# Fitting a helical minibinder to DinI

A binder for DinI from Pasteurellaceae faced a mixed chemical problem. The site combined aromatic and aliphatic side chains with a charged, largely acidic border, so nonpolar surface had to be covered without stranding charges away from water. Every structure and effect described here was computed from a model of the complex, not measured.

DinI sequence: MKTLDIRFVKEHDKKRLAEQEKTIEKLTQRLPDRIAEKFSDVNIRVRFSSSSGFDVSGFKGDEREEFLAFLEEIWDDPFLLDD

Starting 94-residue minibinder: RRRRRLRRRIRRMQRHMSRYNIGFVMNFLHSLAQQSYQELQQRLAAAQQQLAQAQEGDEELREELEEEIEEIQDDMEYSQFRIQDYAQVIQEYA

The two are predicted to dock like this:
Amino acid sequence: MKTLDIRFVKEHDKKRLAEQEKTIEKLTQRLPDRIAEKFSDVNIRVRFSSSSGFDVSGFKGDEREEFLAFLEEIWDDPFLLDD
Amino acid sequence: RRRRRLRRRIRRMQRHMSRYNIGFVMNFLHSLAQQSYQELQQRLAAAQQQLAQAQEGDEELREELEEEIEEIQDDMEYSQFRIQDYAQVIQEYA
């Protein structure tokens, strides 16, 4: 099963936490459609966790490299997280 | 060339995004660049090993491998520029 798991460590500051929750919501709403333009059946998780970062799993061989390159294209969009 | 376009894209993102979002985006892109560099290193090692094992008379295979190695090395150089330029922005917004 192809998976993109994006993790945030919860901010202690209330203003930063509010910004963080907005980012999580926008990614949850927008990433599935953006990824579906090129890759099917990718399970996307955006969540709080004890560690920050992301993991890409379940892709075979060359497909993983292609997916990472596509993620770069998605993240290069300055309007990805706009209001 | 590629680096000038990269820096132009970064400046556009800095202009359009909030301080919190630019921090998140740059950290994500930095991690992607590091993973890409690691994968390129593995591909380079494999291609160099194949070239070392290729028979001297098989010029077509050797030429293909040499071209692949050059492309990988070019991509690794670009990944290093990405790592450096993203890290600079991250430090600025830290």

The binder's second helix laid Phe24, Val25, Phe28, Leu29 and Leu32 across a patch that included DinI Ile6, Phe54 and Trp75. Its first helix met DinI Asp76, Pro78 and Phe79, and its third reached DinI Glu72. Each variant was made from the best design so far, called the parent sequence.

## R12V and E39D

Binder Arg12, in the first helix, rested on DinI Pro78. Binder Glu39, in the second, formed a salt bridge with DinI Arg64 but lay near the like charge of DinI Glu65. With R12V and E39D, predicted affinity rose, and both changes were kept.

Valine preserved the proline contact. Aspartate kept both charge relationships and also touched DinI Glu65, so the contacts offered no clear explanation.

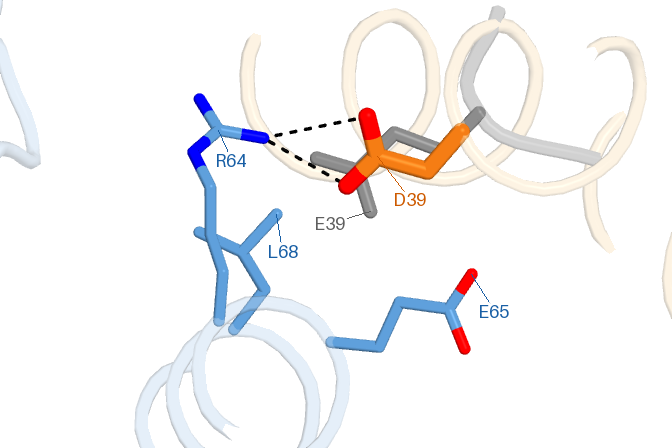
E39D beside DinI Arg64, Glu65 and Leu68, with the old side chain gray, the new one orange and the target's residues blue. Dashes in these pictures mark polar contacts in a single prediction; the discussion ignores those that don't recur across predictions.

## M17A and D39E

Binder Met17, in a loop, grazed DinI Pro78 and Leu81, while binder Asp39 paired with DinI Arg64. Per the model, M17A with the reversal D39E probably lowered affinity, and the parent sequence stood.

Alanine made no lasting contact, and glutamate kept the salt bridge. Both comparisons at position 39 were consistent with a preference for the shorter acid, although neither isolated it.

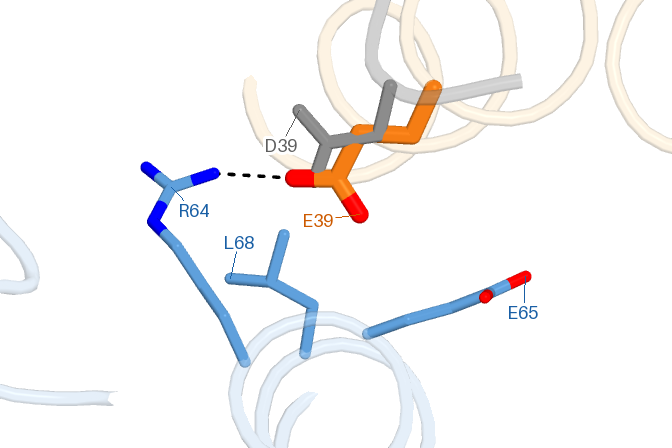
D39E beside DinI Arg64, Glu65 and Leu68.

## Y20Q and L32E

The binder's loop residue Tyr20 lay against DinI Glu19 and Gln20, and its Leu32 nestled among DinI Phe54, Leu68, Leu71 and Glu72. The prediction for Y20Q with L32E was a large loss of binding, and the pair was discarded.

No reliable bound arrangement emerged. Burying a carboxylate among nonpolar groups, next to another acid, was a likely cause, though losing the tyrosine may have contributed.

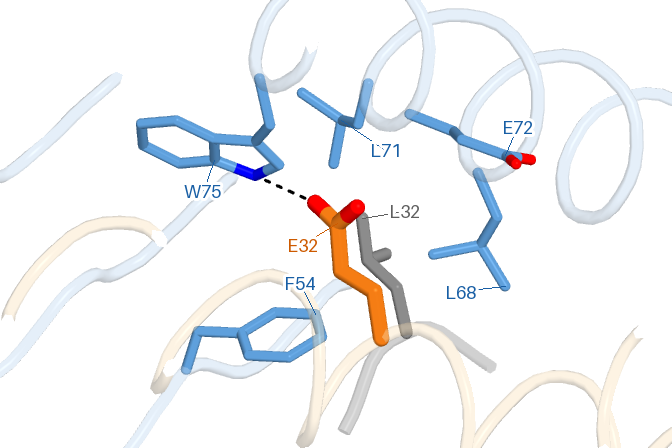
L32E with DinI Phe54, Leu68, Leu71, Glu72 and Trp75.

## F24M and S36T

In the binder's second helix, Phe24 touched DinI Ile6, Phe8, Thr23, Leu27, Trp75 and Leu81, whereas Ser36 only brushed DinI Leu68. F24M with S36T was predicted to strengthen binding, and both entered the parent sequence.

Methionine retained just DinI Phe8 and Thr23, threonine remained marginal, and binder Asn21 lost its hydrogen bond to DinI Thr23. A flexible side chain may have fitted with less strain than the ring, but the contacts alone did not explain the gain.

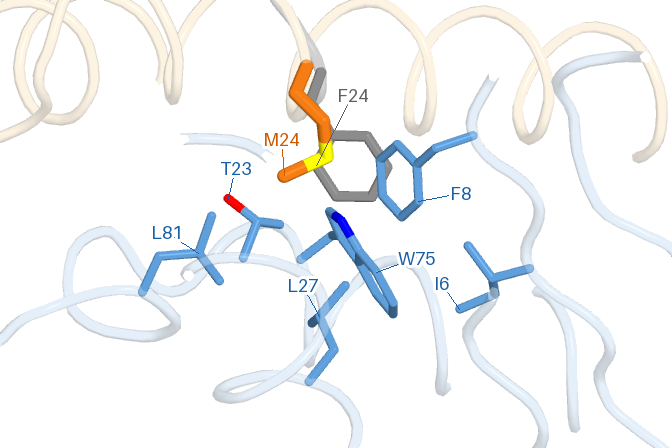
F24M among DinI Ile6, Phe8, Thr23, Leu27, Trp75 and Leu81.

## V25L

Binder Val25 leaned on DinI Trp75. V25L was expected to lower affinity sharply and was not kept.

Leucine held that contact and added DinI Leu81, which binder Met17 now also engaged, and binder Asn21 regained its hydrogen bond. Nothing in these additions accounted for the loss.

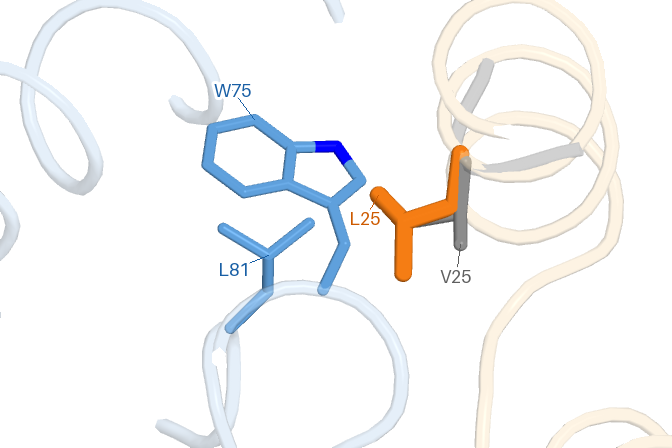
V25L beside DinI Trp75 and Leu81.

## M17F

M17F put a ring where the binder's methionine had skimmed DinI Pro78 and Leu81. Modelled affinity was neither appreciably raised nor lowered, so methionine stayed.

Phenylalanine sat more firmly on both residues, and binder Tyr20 gained a hydrogen bond to DinI Lys15. However, binder Arg19 approached that same positive charge and binder Met13 left DinI Pro78, so gains and costs may have cancelled.

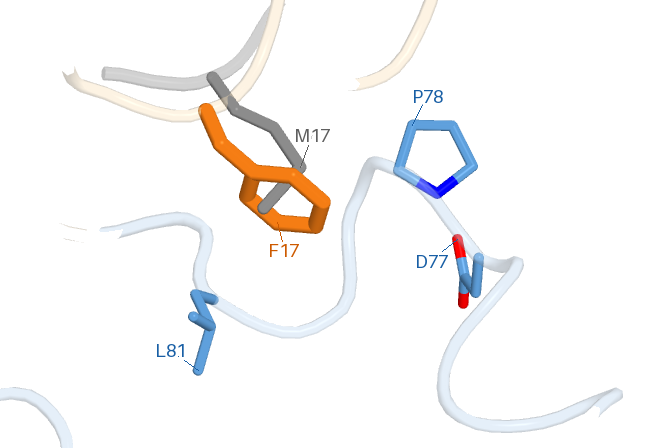
M17F beside DinI Asp77, Pro78 and Leu81.

## Y20Q and N21W

Binder Tyr20 contacted DinI Glu19 and Gln20, and its neighbour Asn21, early in the second helix, touched DinI Leu81. According to the model, Y20Q with N21W probably cut affinity greatly, and neither was retained.

The binder shifted position. Tryptophan occupied the surface around DinI Ile6, Phe8 and Trp75, and glutamine bonded to the backbone of DinI Val9. Binder Met24 and Phe28 lost contacts, suggesting that the bulky ring had displaced the helix.

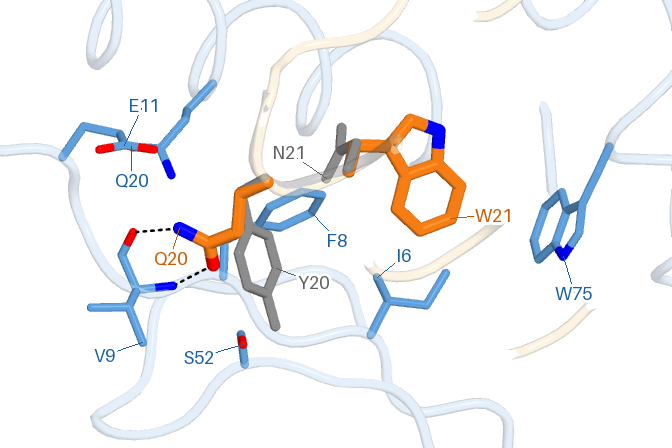
Y20Q and N21W near DinI Ile6, Phe8, Val9 and Trp75, with the parent laid onto the variant's pose.

## L29Y

Binder Leu29 rested against DinI Trp75. The computed verdict on L29Y was a large loss of binding, and leucine remained.

Tyrosine kept that contact and hydrogen-bonded to the backbone of DinI Trp75 and Asp76, but binder Met13 lost DinI Asp76 and Pro78. Accommodating the longer side chain may have disturbed the first helix.

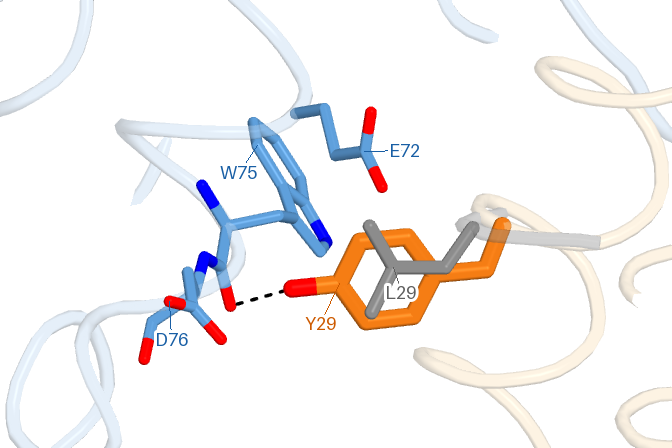
L29Y beside DinI Glu72, Trp75 and Asp76.

## L32A and Q35Y

Binder Leu32 sat between DinI Phe54, Leu68, Leu71 and Glu72. A turn along, binder Gln35 touched DinI Phe54 and hydrogen-bonded to DinI Arg64. L32A with Q35Y was predicted to weaken binding greatly and was set aside.

Alanine reached neither target leucine. Tyrosine covered DinI Leu68 and bonded to DinI Asp55 and the Phe54 backbone, but these additions apparently could not replace the lost interactions.

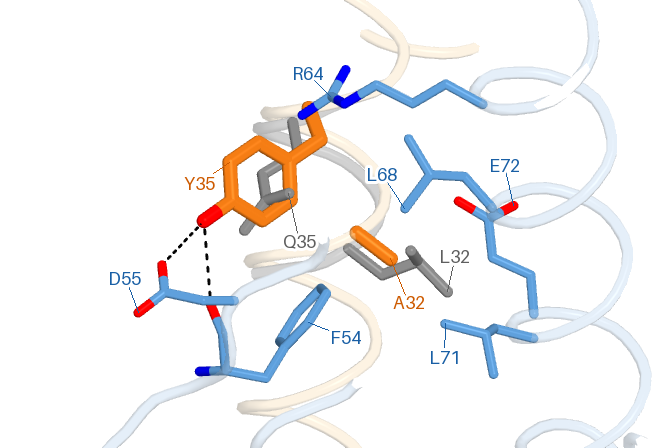
Q35Y and L32A among DinI Phe54, Asp55, Arg64, Leu68 and Leu71.

## V25W and R43K

Binder Val25 touched only DinI Trp75, while binder Arg43, farther along the same helix, paired with DinI Glu65. V25W with R43K was expected to raise affinity, and both were carried forward.

Lysine kept the salt bridge. Tryptophan spanned DinI Leu27, Trp75, Leu80 and Leu81 and hydrogen-bonded to the backbone of DinI Trp75, while binder His16 and Asn21 also gained hydrogen bonds. The indole's broad face and polar NH plausibly suited this spot as leucine had not, but its effect was not separated from the lysine's.

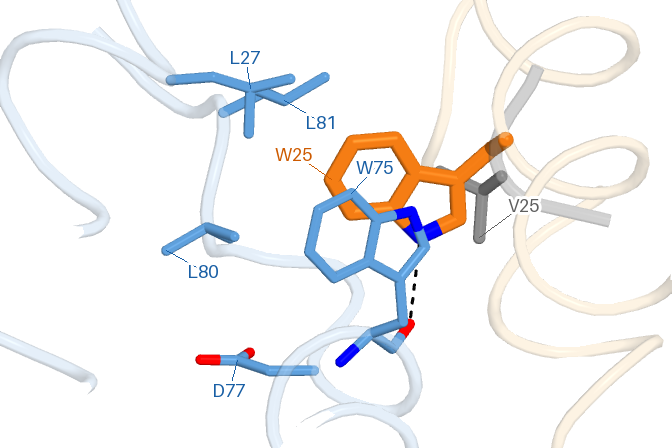
V25W among DinI Leu27, Trp75, Asp77, Leu80 and Leu81.

## N21H and W25V

Binder Asn21 bonded to DinI Thr23, and binder Trp25 covered the patch around DinI Trp75. With N21H and W25V, predicted affinity stayed about level, and the parent sequence was retained.

Valine again touched only DinI Trp75, while histidine picked up DinI Leu81. Either histidine compensated, or tryptophan mattered less than its contacts suggested.

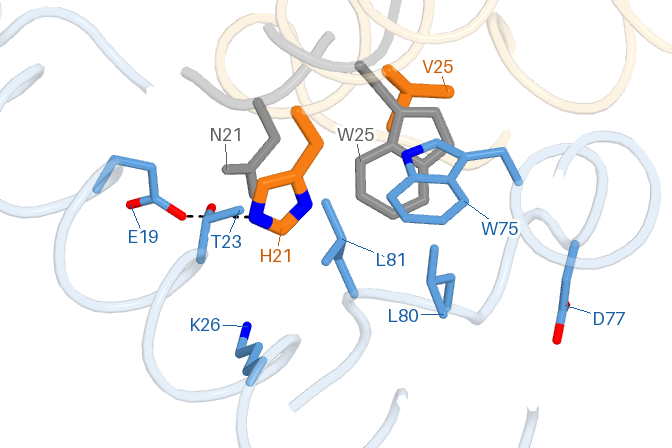
W25V and N21H near DinI Thr23, Trp75, Leu80 and Leu81.

## Y20R and F28Q

Binder Tyr20 now lay along DinI Arg16 and Glu19, and binder Phe28 sat among DinI Ile6, Phe54 and Trp75. Per the model, Y20R with F28Q probably lowered affinity severely, and both were dropped.

The binder could not be placed with confidence. A polar amide was probably a poor substitute in this aromatic cluster, and the new arginine may also have been repelled by DinI Arg16.

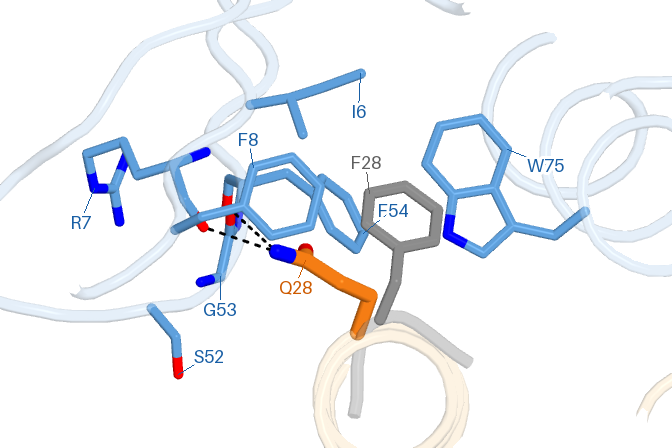
F28Q with DinI Ile6, Phe8, Phe54 and Trp75.

## W25G and F28K

Binder Trp25 and Phe28 both pressed against DinI Trp75 and adjoining nonpolar residues. The prediction for W25G with F28K was a large loss of binding, so the parent sequence stood.

The model found no dependable complex. Glycine removes packing and destabilizes helices, and lysine is costly to bury, so either could have been responsible.

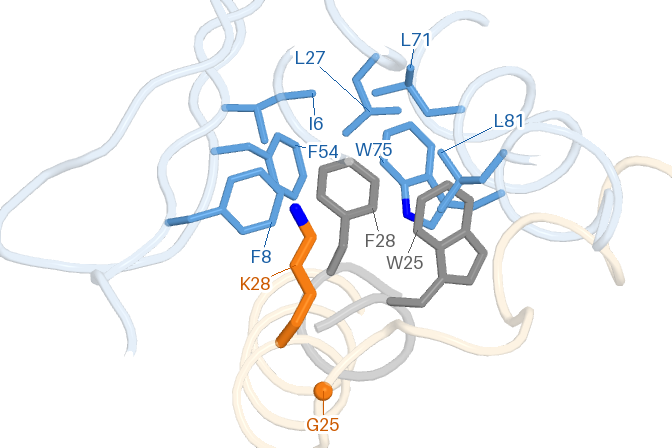
W25G and F28K near DinI Ile6, Leu27, Phe54 and Trp75, with the variant laid onto the parent's pose.

## R1S

Arg1, at the binder's amino terminus, had no persistent contact with DinI. R1S was predicted to strengthen binding and joined the parent sequence.

Serine made no persistent contact either, leaving the gain unexplained by the interface.

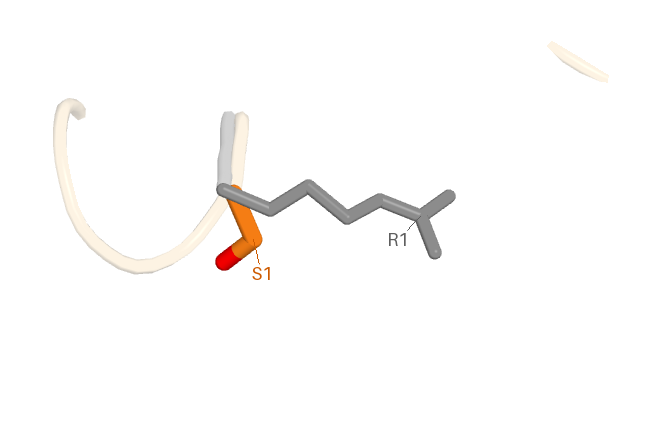
R1S, with no DinI residue close enough to be drawn.

## L32A and T36K

Binder Leu32 contacted DinI Phe54, Leu68, Leu71 and Glu72, while binder Thr36 scarcely reached DinI Leu68. L32A with T36K was expected to lower affinity greatly and was not adopted.

Lysine formed a salt bridge with DinI Glu72, but alanine retained only DinI Phe54, and binder His16 lost its hydrogen bonds. A second large loss with L32A, under a different partner change, pointed to the missing leucine.

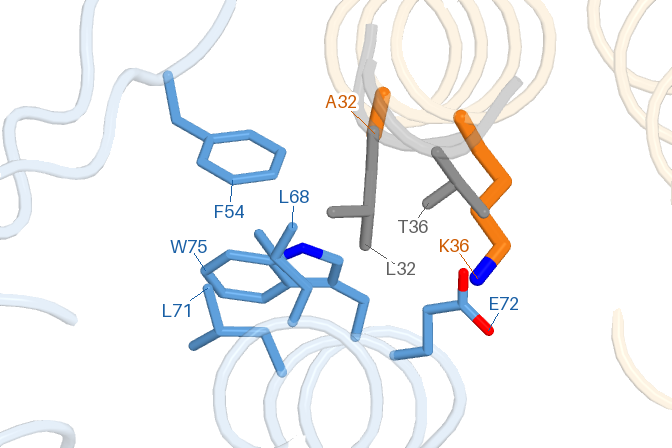
L32A and T36K among DinI Phe54, Leu68, Leu71 and Glu72.

## Y20W and W25Y

Binder Tyr20 bonded to DinI Lys15 and lay along DinI Arg16 and Glu19, while binder Trp25 reached from DinI Leu27 to Leu81. When Y20W and W25Y exchanged the rings, modelled affinity fell, and the parent sequence was kept.

Binder Trp20 lost the lysine. Binder Tyr25 left DinI Leu27 for the target's loop around Pro78, from which binder Val12 and His16 lost contacts. Competition for that proline was one possible cause.

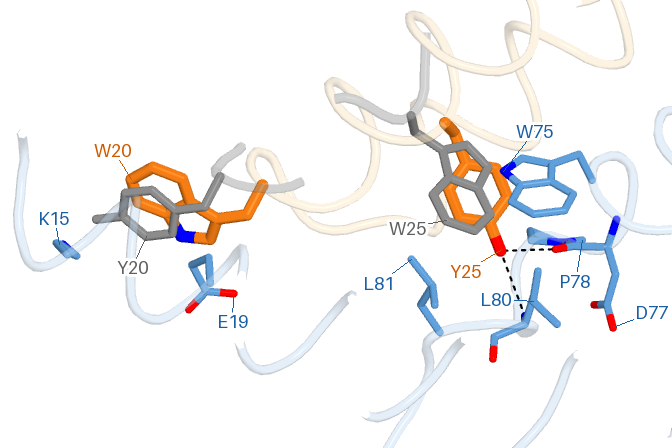
W25Y and Y20W near DinI Lys15, Glu19, Trp75, Pro78 and Leu81.

## R82L

Binder Arg82, in the third helix, formed a salt bridge with DinI Glu72. According to the model, R82L probably lowered affinity, and arginine stayed.

Leucine hardly reached the glutamate, and binder Asp75 came near the like charge of DinI Glu65. Loss of the ion pair was the simplest explanation.

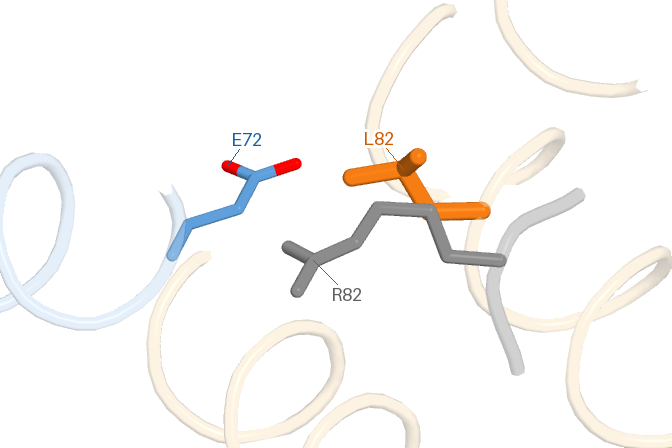
R82L beside DinI Glu72.

## What DinI wanted from a binder

The best design carried R1S, R12V, F24M, V25W, S36T, E39D and R43K, and its predicted binding was far better than that of the starting design.

Final sequence: SRRRRLRRRIRVMQRHMSRYNIGMWMNFLHSLAQQTYQDLQQKLAAAQQQLAQAQEGDEELREELEEEIEEIQDDMEYSQFRIQDYAQVIQEYA

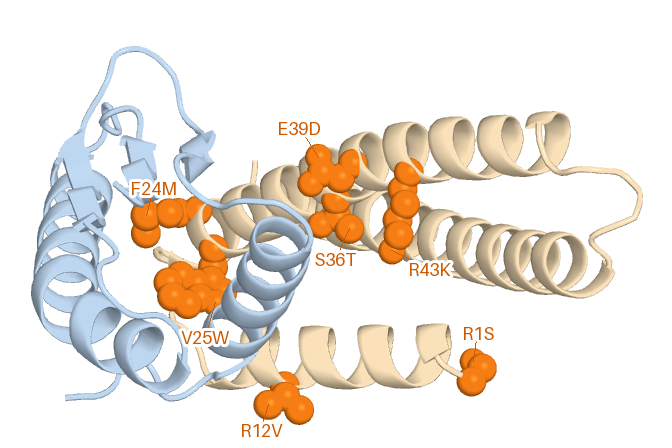
The final complex, with DinI pale blue, the binder pale orange and side chains that differ from the start as orange spheres.

The predictions favored a nonpolar face on the binder's second helix: an aromatic ring at 28 against DinI Ile6, Phe54 and Trp75, leucine at 29 beside DinI Trp75, and leucine at 32 against DinI Leu68 and Leu71. Methionine at 24 and tryptophan at 25 completed that face, although both arrived in paired changes, and valine at 25 did about as well alongside histidine at 21.

At the border, they favored complementary charges, with binder Asp39, Lys43 and Arg82 facing DinI Arg64, Glu65 and Glu72, respectively. Binder His16, Tyr20, Asn21 and Gln35 supplied hydrogen bonds. The predictions disfavored variants with polar or charged residues at 28 or 32, alanine at 32, tryptophan at 21, tyrosine at 29, or leucine at 25 or 82. Extra contacts alone were an unreliable guide to predicted affinity, particularly when they displaced existing ones.